Student: The target is an acylphosphatase from Halobacteria: MSDSSRTRAHVYVSGHVQGVYYRATTRDTARDLGVDGWVKNLSDGRVEAVFEGPRDDVESMVQWCHDGSPMASVDDVDVTYEDPKGETGFRVER

The starting binder is a nanobody: EVQLVESGGGLVQPGGSLRLSCAASGFHFFAFMMSWVRQAPGKGLEWVADIRQGGNKKYYVDSVKGRFTISRDNAKKSLYLQMNSLRAEDTAVYYCARVNYDSRRSLYFDHRGQGTLVTVSS

Predicted structure:
């Protein structure tokens, strides 16, 4: 278990993912794992999120996003990895 | 380290039932889709069933629909396969497998256990 380096994943989630508590469930899950970042709804109907933290925890969040909240219907998760930007805490963005 | 340990296999007569279990450790079990796969003697791996992270969405190969039920308990980090109305063609080593989505959105099994043998014979 080597998590000496931080990883940042930038994701876009498509499907029936707005109005189904996806953002709130994402926030709660990320906080439980100690993953930093944010999640927000986009005007095109997608959800955008950033996960920053230890590699295994960030990878778990990315894999979780494929299912999401109980009422969500996820069609796709598009993931890009970026250099960490110093996120602290996890929040829902507007 | 990721570990998956299957149990519950055995010898059973046609029409019988078995319940397989898989104990998971070394990863955030709740975050991953899980599968059962099997390998009959002299054959390749065959996908049997999938279960999504929350446990509410389940998928089965046609040959087992109505006879097998996949389930999971995220609090106990455990995956299950209830097998009813067993047939000789269900004879196989059964593996618990963790599913991963790669960056090209393809599914693959990135870890599996050593398996548990199910023999269906008179």
């Amino acid at each position: 278990m080597s998590d000496s380096s931080r990883t940042r994943a930038h994701v876009y989630v498509s499907g029936h993912v707005q109005g189904v508590y996806y953002r709130a469930t994402t926030r709660d899950t990320a906080r439980d794992l100690g993953v930093d970042g944010w999640v927000k709804n986009l005007s095109d109907g997608r959800v955008e999120a950033v996960f920053e933290g230890p590699r295994d925890d960030v990878e778990s969040m990315v894999q979780w996003c494929h299912d999401g909240s109980p009422m969500a219907s996820v069609d796709d998760v598009d993931v890009t990895y970026e250099d960490p930007k110093g996120e602290t805490g996890f929040r829902v963005e507007r | 380290e990721v570990q998956l340990v299957e149990s519950g296999g055995g010898l059973v007569q046609p029409g019988g039932s078995l319940r397989l279990s898989c104990a998971a450790s070394g990863f955030h079990f709740f975050a991953f889709m899980m599968s059962w796969v099997r390998q009959a003697p002299g054959k390749g791996l065959e996908w049997v069933a999938d279960i999504r992270q929350g446990g509410n969405k389940k998928y089965y190969v046609d040959s087992v629909k109505g006879r097998f039920t996949i389930s999971r308990d995220n609090a106990k980090k455990s995956l299950y396969l209830q097998m009813n109305s067993l047939r000789a063609e269900d004879t196989a080593v059964y593996y618990c497998a963790r599913v991963n989505y790669d960056s090209r959105r393809s599914l693959y099994f990135d870890h599996r256990g050593q398996g548990t043998l199910v023999t269906v014979s008179s």

Where do they meet?

Tutor: Every structure and binding outcome here comes from computation, not experiment. Numbering runs sequentially along each chain, without an antibody scheme. The binder's CDR1 loop covers a helical target patch around Leu33, Ser60 and Trp64. CDR2 sits by target Asp67, while CDR3 reaches target Gln63, His66 and Asp76.

Student: What does M33R/R52T do? Binder Met33 has no stable contact; Arg52 hydrogen-bonds to target His66's backbone and rests against Asp67.

Tutor: The modelled interface improves, making this the current lead. Arg33 has no stable contact either, Thr52 only grazes target Asp67, and binder Lys57 loses a hydrogen bond. These contacts don't explain the gain.

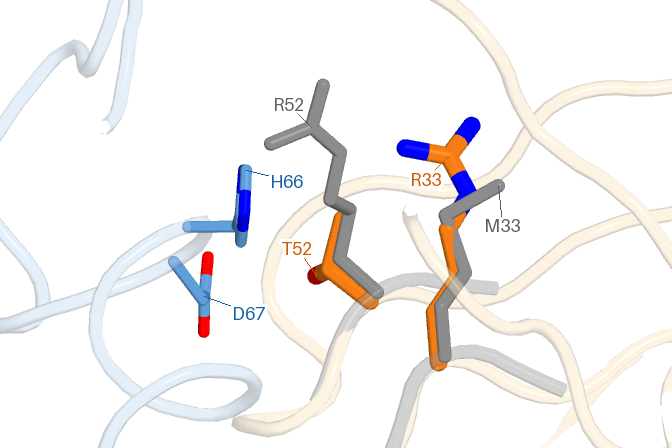
R52T and M33R near target His66 and Asp67, with old side chains gray, new ones orange and target residues blue. Only one of the repeated predictions is pictured each time, with dashes for its possible hydrogen bonds; only those that persist from model to model count as bonds in the text.

Student: And F30H/N56S? Binder Phe30 lies against target Thr29, Leu33 and Trp64; Asn56 brushes target Pro70.

Tutor: The modelled interaction gets much weaker. His30 hydrogen-bonds to target Asp32 instead, and Ser56 stays peripheral. A polar bond probably cannot replace that hydrophobic packing.

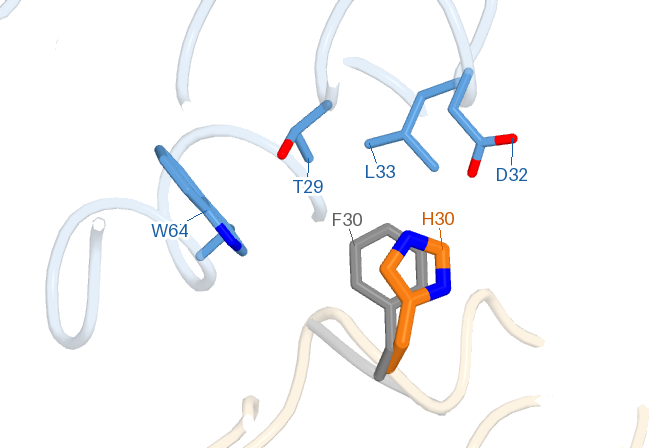
F30H beside target Thr29, Asp32, Leu33 and Trp64.

Student: What about H28G/Q53L? Binder His28 touches target Leu33 and Ser60 and hydrogen-bonds to Asp57. Binder Gln53 bonds to target Gln63's backbone and contacts Asp67.

Tutor: This variant is far less likely to bind, by the model. It cannot be placed reliably, perhaps because both side-chain hydrogen bonds are removed.

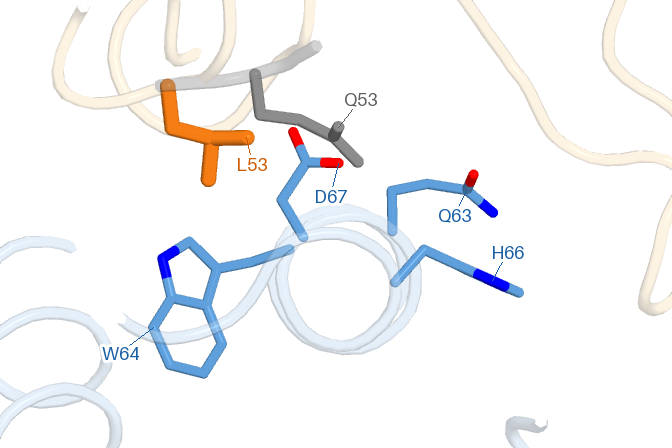
Q53L near target Gln63, Trp64, His66 and Asp67.

Student: How does N56W/Y101S fare? Binder Asn56 skims target Pro70. Binder Tyr101 contacts target Gln63 and His66, and its backbone bonds to that glutamine.

Tutor: The modelled interface deteriorates. Trp56 settles against target Pro70. Ser101 keeps the backbone bond and histidine contact but loses packing with target Gln63, which may be the cost.

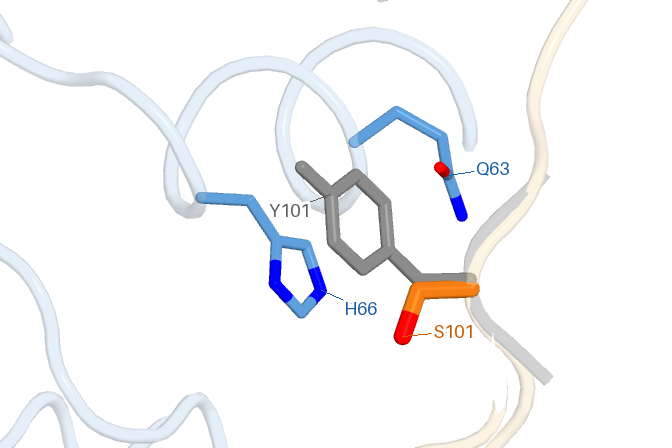
Y101S beside target Gln63 and His66.

Student: And G54H/K57H? Binder Gly54's backbone bonds to target Asp67; Lys57 now only grazes target Ala72 and Ser73.

Tutor: The modelled interaction weakens. His54 keeps the bond and adds contacts with target Asp67, Gly68 and Pro70, while His57 has no lasting partner. The contacts offer no clear reason.

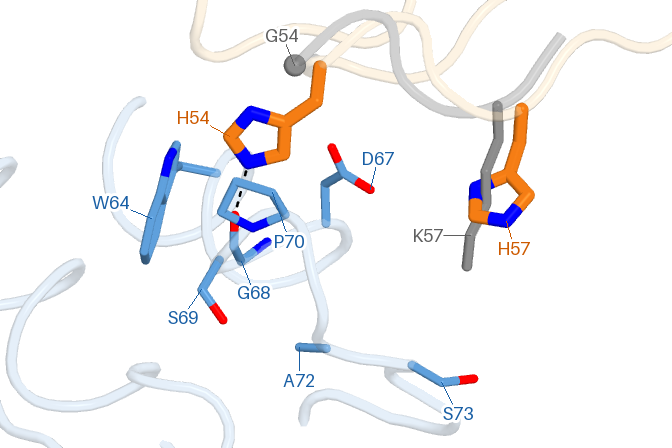
G54H and K57H near target Asp67, Gly68, Pro70 and Ala72.

Student: What happens with T52K/Q53H? Binder Thr52 brushes target Asp67; Gln53 rests on it and bonds to target Gln63's backbone.

Tutor: Binding becomes less likely, by the model. Both new residues contact target Asp67, and His53 bonds to target Trp64 and Gly68. However, binder Phe30 and Ala31 lose their hold on that tryptophan, suggesting CDR2 gains at CDR1's expense.

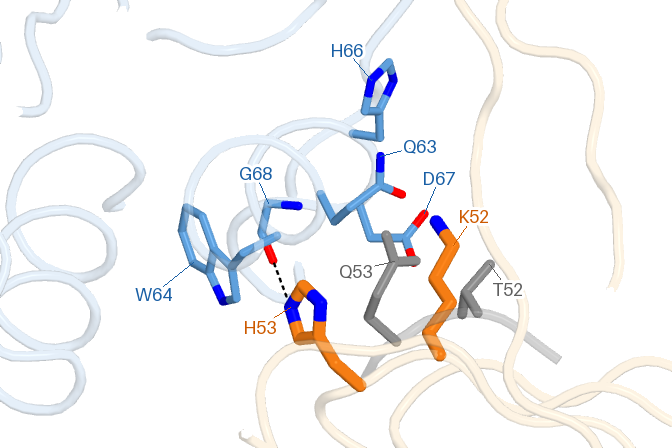
Q53H and T52K near target Gln63, Trp64, Asp67 and Gly68.

Student: And N56H/K57N, where the old residues lightly touch target Pro70, Ala72 and Ser73?

Tutor: It gives a weaker modelled interaction. His56 leans on target Pro70, and Asn57 makes no stable contact. Losing a positive charge may hurt against this acidic target.

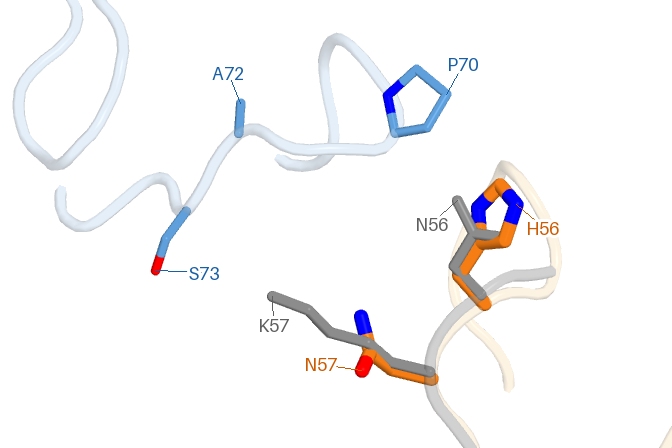
N56H and K57N beside target Pro70, Ala72 and Ser73.

Student: What of T52L/N100S? Binder Thr52 and Asn100 just reach target Asp67 and Gln63, respectively.

Tutor: The modelled interface deteriorates. Leu52 presses against target Asp67, Ser100 remains marginal, and binder Tyr101 loses its packing with target Gln63. Leucine may be a poor neighbour for a carboxylate.

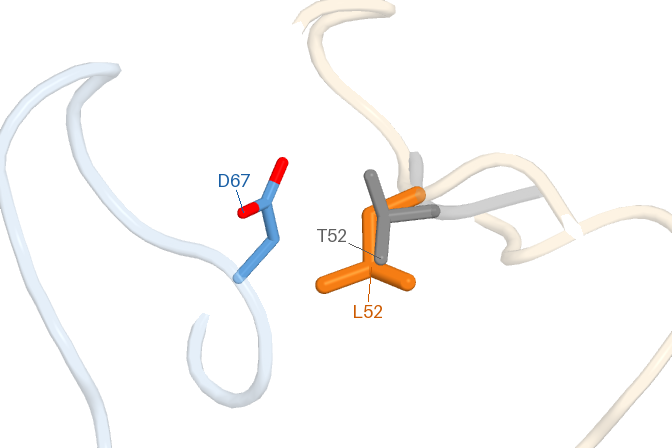
T52L beside target Asp67.

Student: And G54D/R104W? Binder Gly54 has its backbone bond to target Asp67; Arg104 has no regular partner.

Tutor: By the model, binding is far less likely. Trp104 finds no partner either. Asp54 keeps the bond but puts negative charge beside target Asp67, so repulsion is the likely problem.

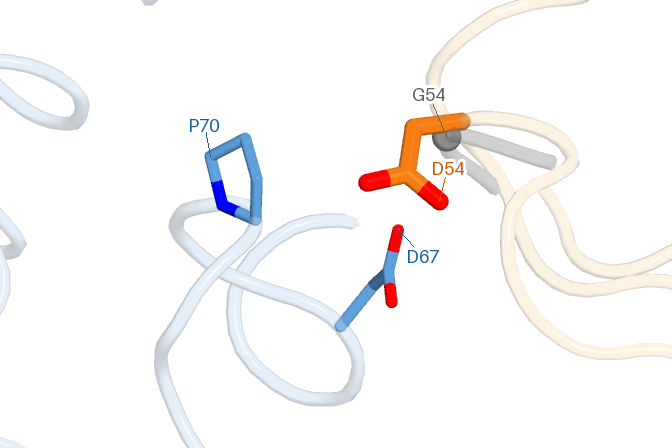
G54D near target Asp67 and Pro70.

Student: How about A31M/Y101S? Binder Ala31 sits against target Ser60 and shares a backbone hydrogen bond with Trp64. Binder Tyr101 contacts target Gln63 and His66.

Tutor: The modelled interface deteriorates sharply, with no trustworthy arrangement emerging. Methionine may be too large for alanine's space, though Y101S could contribute.

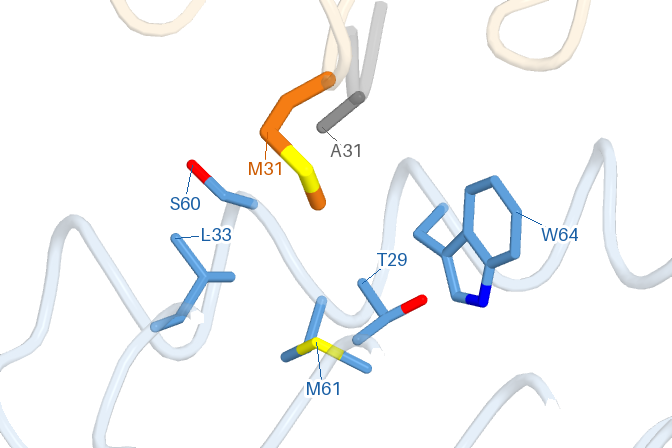
A31M near target Leu33, Ser60, Met61 and Trp64.

Student: And N100V/R105N? In the current lead, binder Asn100 grazes target Gln63, and Arg105 grazes target Asp75.

Tutor: The modelled interaction gets stronger, and this becomes the current lead. Val100 nestles against target Gln63. Asn105 contacts target Asp76, hydrogen-bonding to it and to Val77's backbone. Both edits seem to tighten loose contacts, so neither earns sole credit.

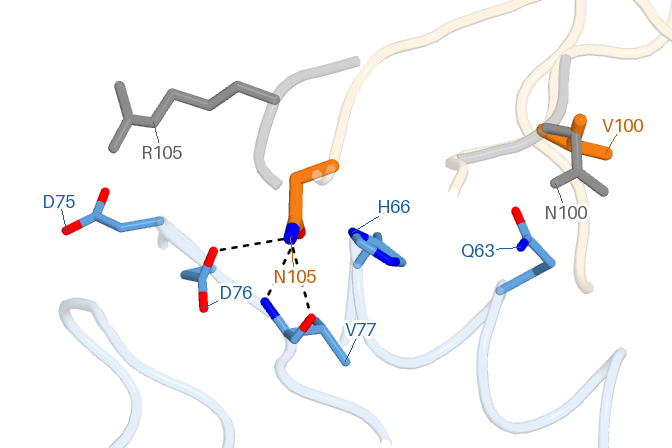
R105N and N100V near target Gln63, Asp75, Asp76 and Val77.

Student: What does A31V/Y101F do? Binder Ala31 meets target Ser60 and Trp64; Tyr101 meets target Gln63 and His66.

Tutor: The modelled interaction becomes far weaker. Val31 touches both of alanine's partners, but binder Phe30 loses target Trp64, and binder His28 loses target Ser60. Phe101 keeps its backbone bond without packing against target Gln63. Extra bulk at position 31 plausibly displaces CDR1.

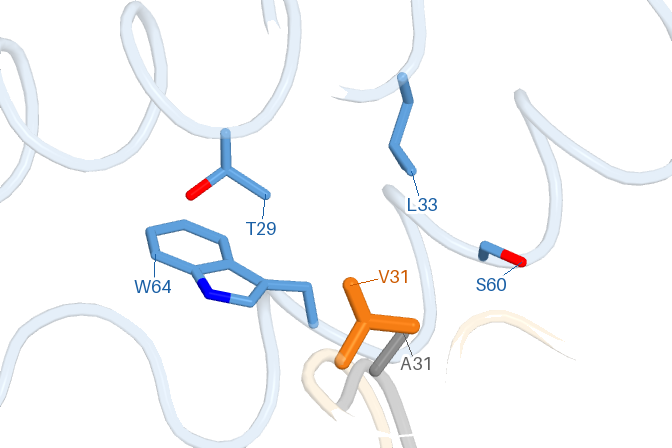
A31V beside target Thr29, Leu33, Ser60 and Trp64.

Student: And T52G/N105R? Binder Thr52 skims target Asp67; Asn105 bonds to target Asp76 and Val77.

Tutor: This variant is less likely to bind, by the model. Gly52 stays marginal. Arg105 still touches target Asp76 but bonds to His66 and Val74 instead, and binder Phe30 loses target Trp64. Asparagine may fit this strand better.

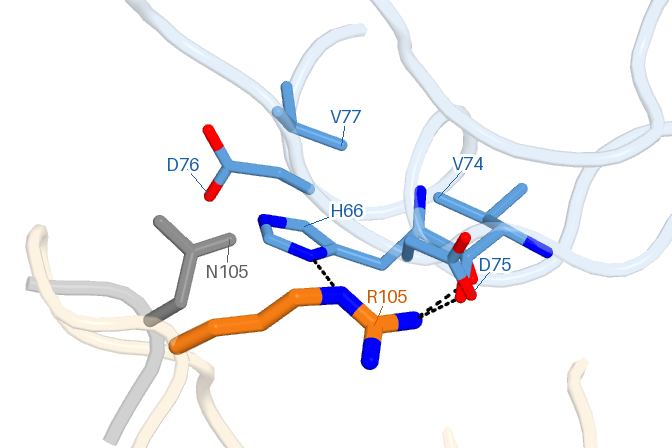
N105R near target His66, Val74, Asp76 and Val77.

Student: What about F32T/Q53Y? Binder Phe32 covers target Ser60 and Gln63; Gln53 bridges target Gln63 and Asp67.

Tutor: The modelled interface deteriorates greatly. Thr32 loses contact, Tyr53 lies against target Trp64, Asp67 and Gly68, and binder Phe30 and Ala31 shed packing. Either edit could be unsettling CDR1.

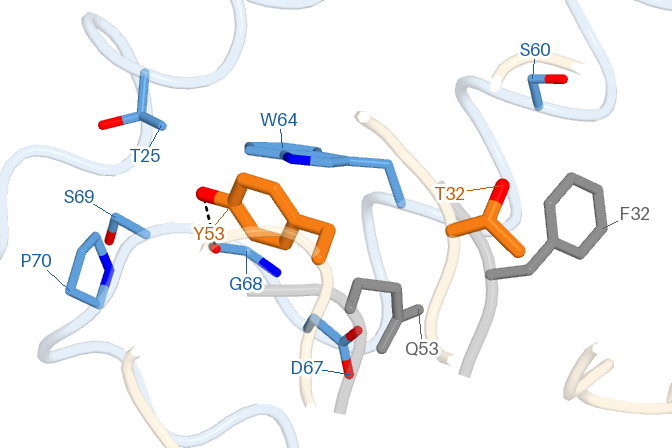
Q53Y and F32T near target Ser60, Trp64, Asp67 and Gly68.

Student: And F30H/Y101F? Binder Phe30 rests on target Thr29, Leu33 and Trp64, and Tyr101 on target Gln63 and His66.

Tutor: A much weaker modelled interaction results. His30 again turns to target Asp32, Phe101 loses packing with target Gln63, and binder Gln53 and Gly54 lose hydrogen bonds. Lost hydrophobic packing is again a suspect, though neither edit appears alone.

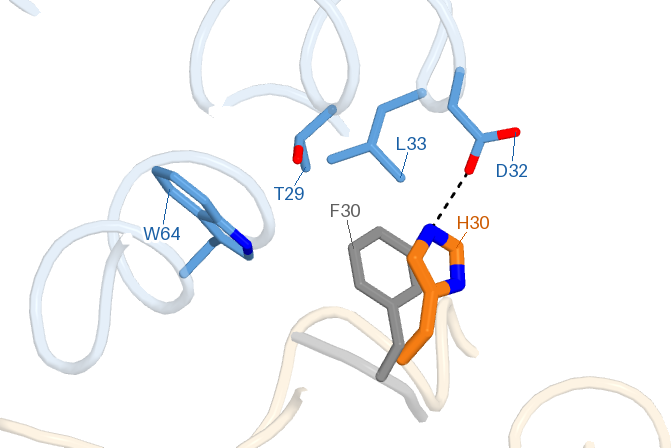
F30H with target Thr29, Asp32, Leu33 and Trp64.

Student: How does V100Q/N105K fare? Binder Val100 contacts target Gln63; Asn105 bonds to target Asp76 and Val77.

Tutor: The modelled interface deteriorates. Gln100 keeps the packing and bonds to target Glu59, while Lys105 forms a salt bridge with target Asp76. These may not repay the lost bond to target Val77's backbone.

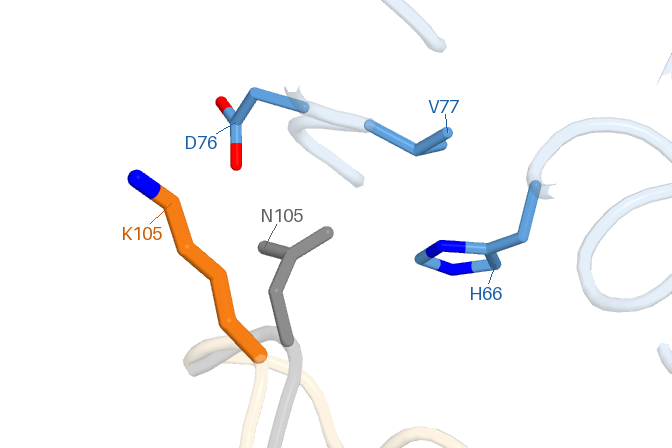
N105K beside target His66, Asp76 and Val77.

Student: Which design comes out best?

Tutor: M33R/R52T/N100V/R105N, which has a confidently predicted interface and is far more likely to bind than the start, by the model: EVQLVESGGGLVQPGGSLRLSCAASGFHFFAFRMSWVRQAPGKGLEWVADITQGGNKKYYVDSVKGRFTISRDNAKKSLYLQMNSLRAEDTAVYYCARVVYDSRNSLYFDHRGQGTLVTVSS

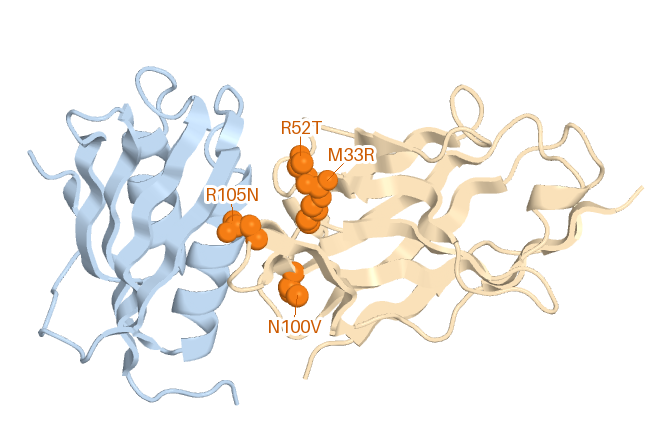
The final complex, with the target pale blue, the binder pale orange and side chains that differ from the start as orange spheres.

Student: So what does this target want from a binder?

Tutor: The edits come in pairs, so single-position preferences are inferences. The predictions favor an intact CDR1: His28 bonding to target Asp57, hydrophobic Phe30 against target Leu33 and Trp64, small Ala31, and aromatic Phe32 over target Ser60 and Gln63.

In CDR2 they favor modest Thr52, which arrives with Arg33, plus Gln53 and Gly54 bonding to target Gln63 and Asp67, and positive Lys57. In CDR3 they favor Val100 and Tyr101 packed around target Gln63, with short, polar Asn105 bonding to the target strand at Asp76 and Val77.

They disfavor bulk at binder position 31, rings at 53, negative charge beside target Asp67, and added contacts that cost CDR1 its hold on target Trp64.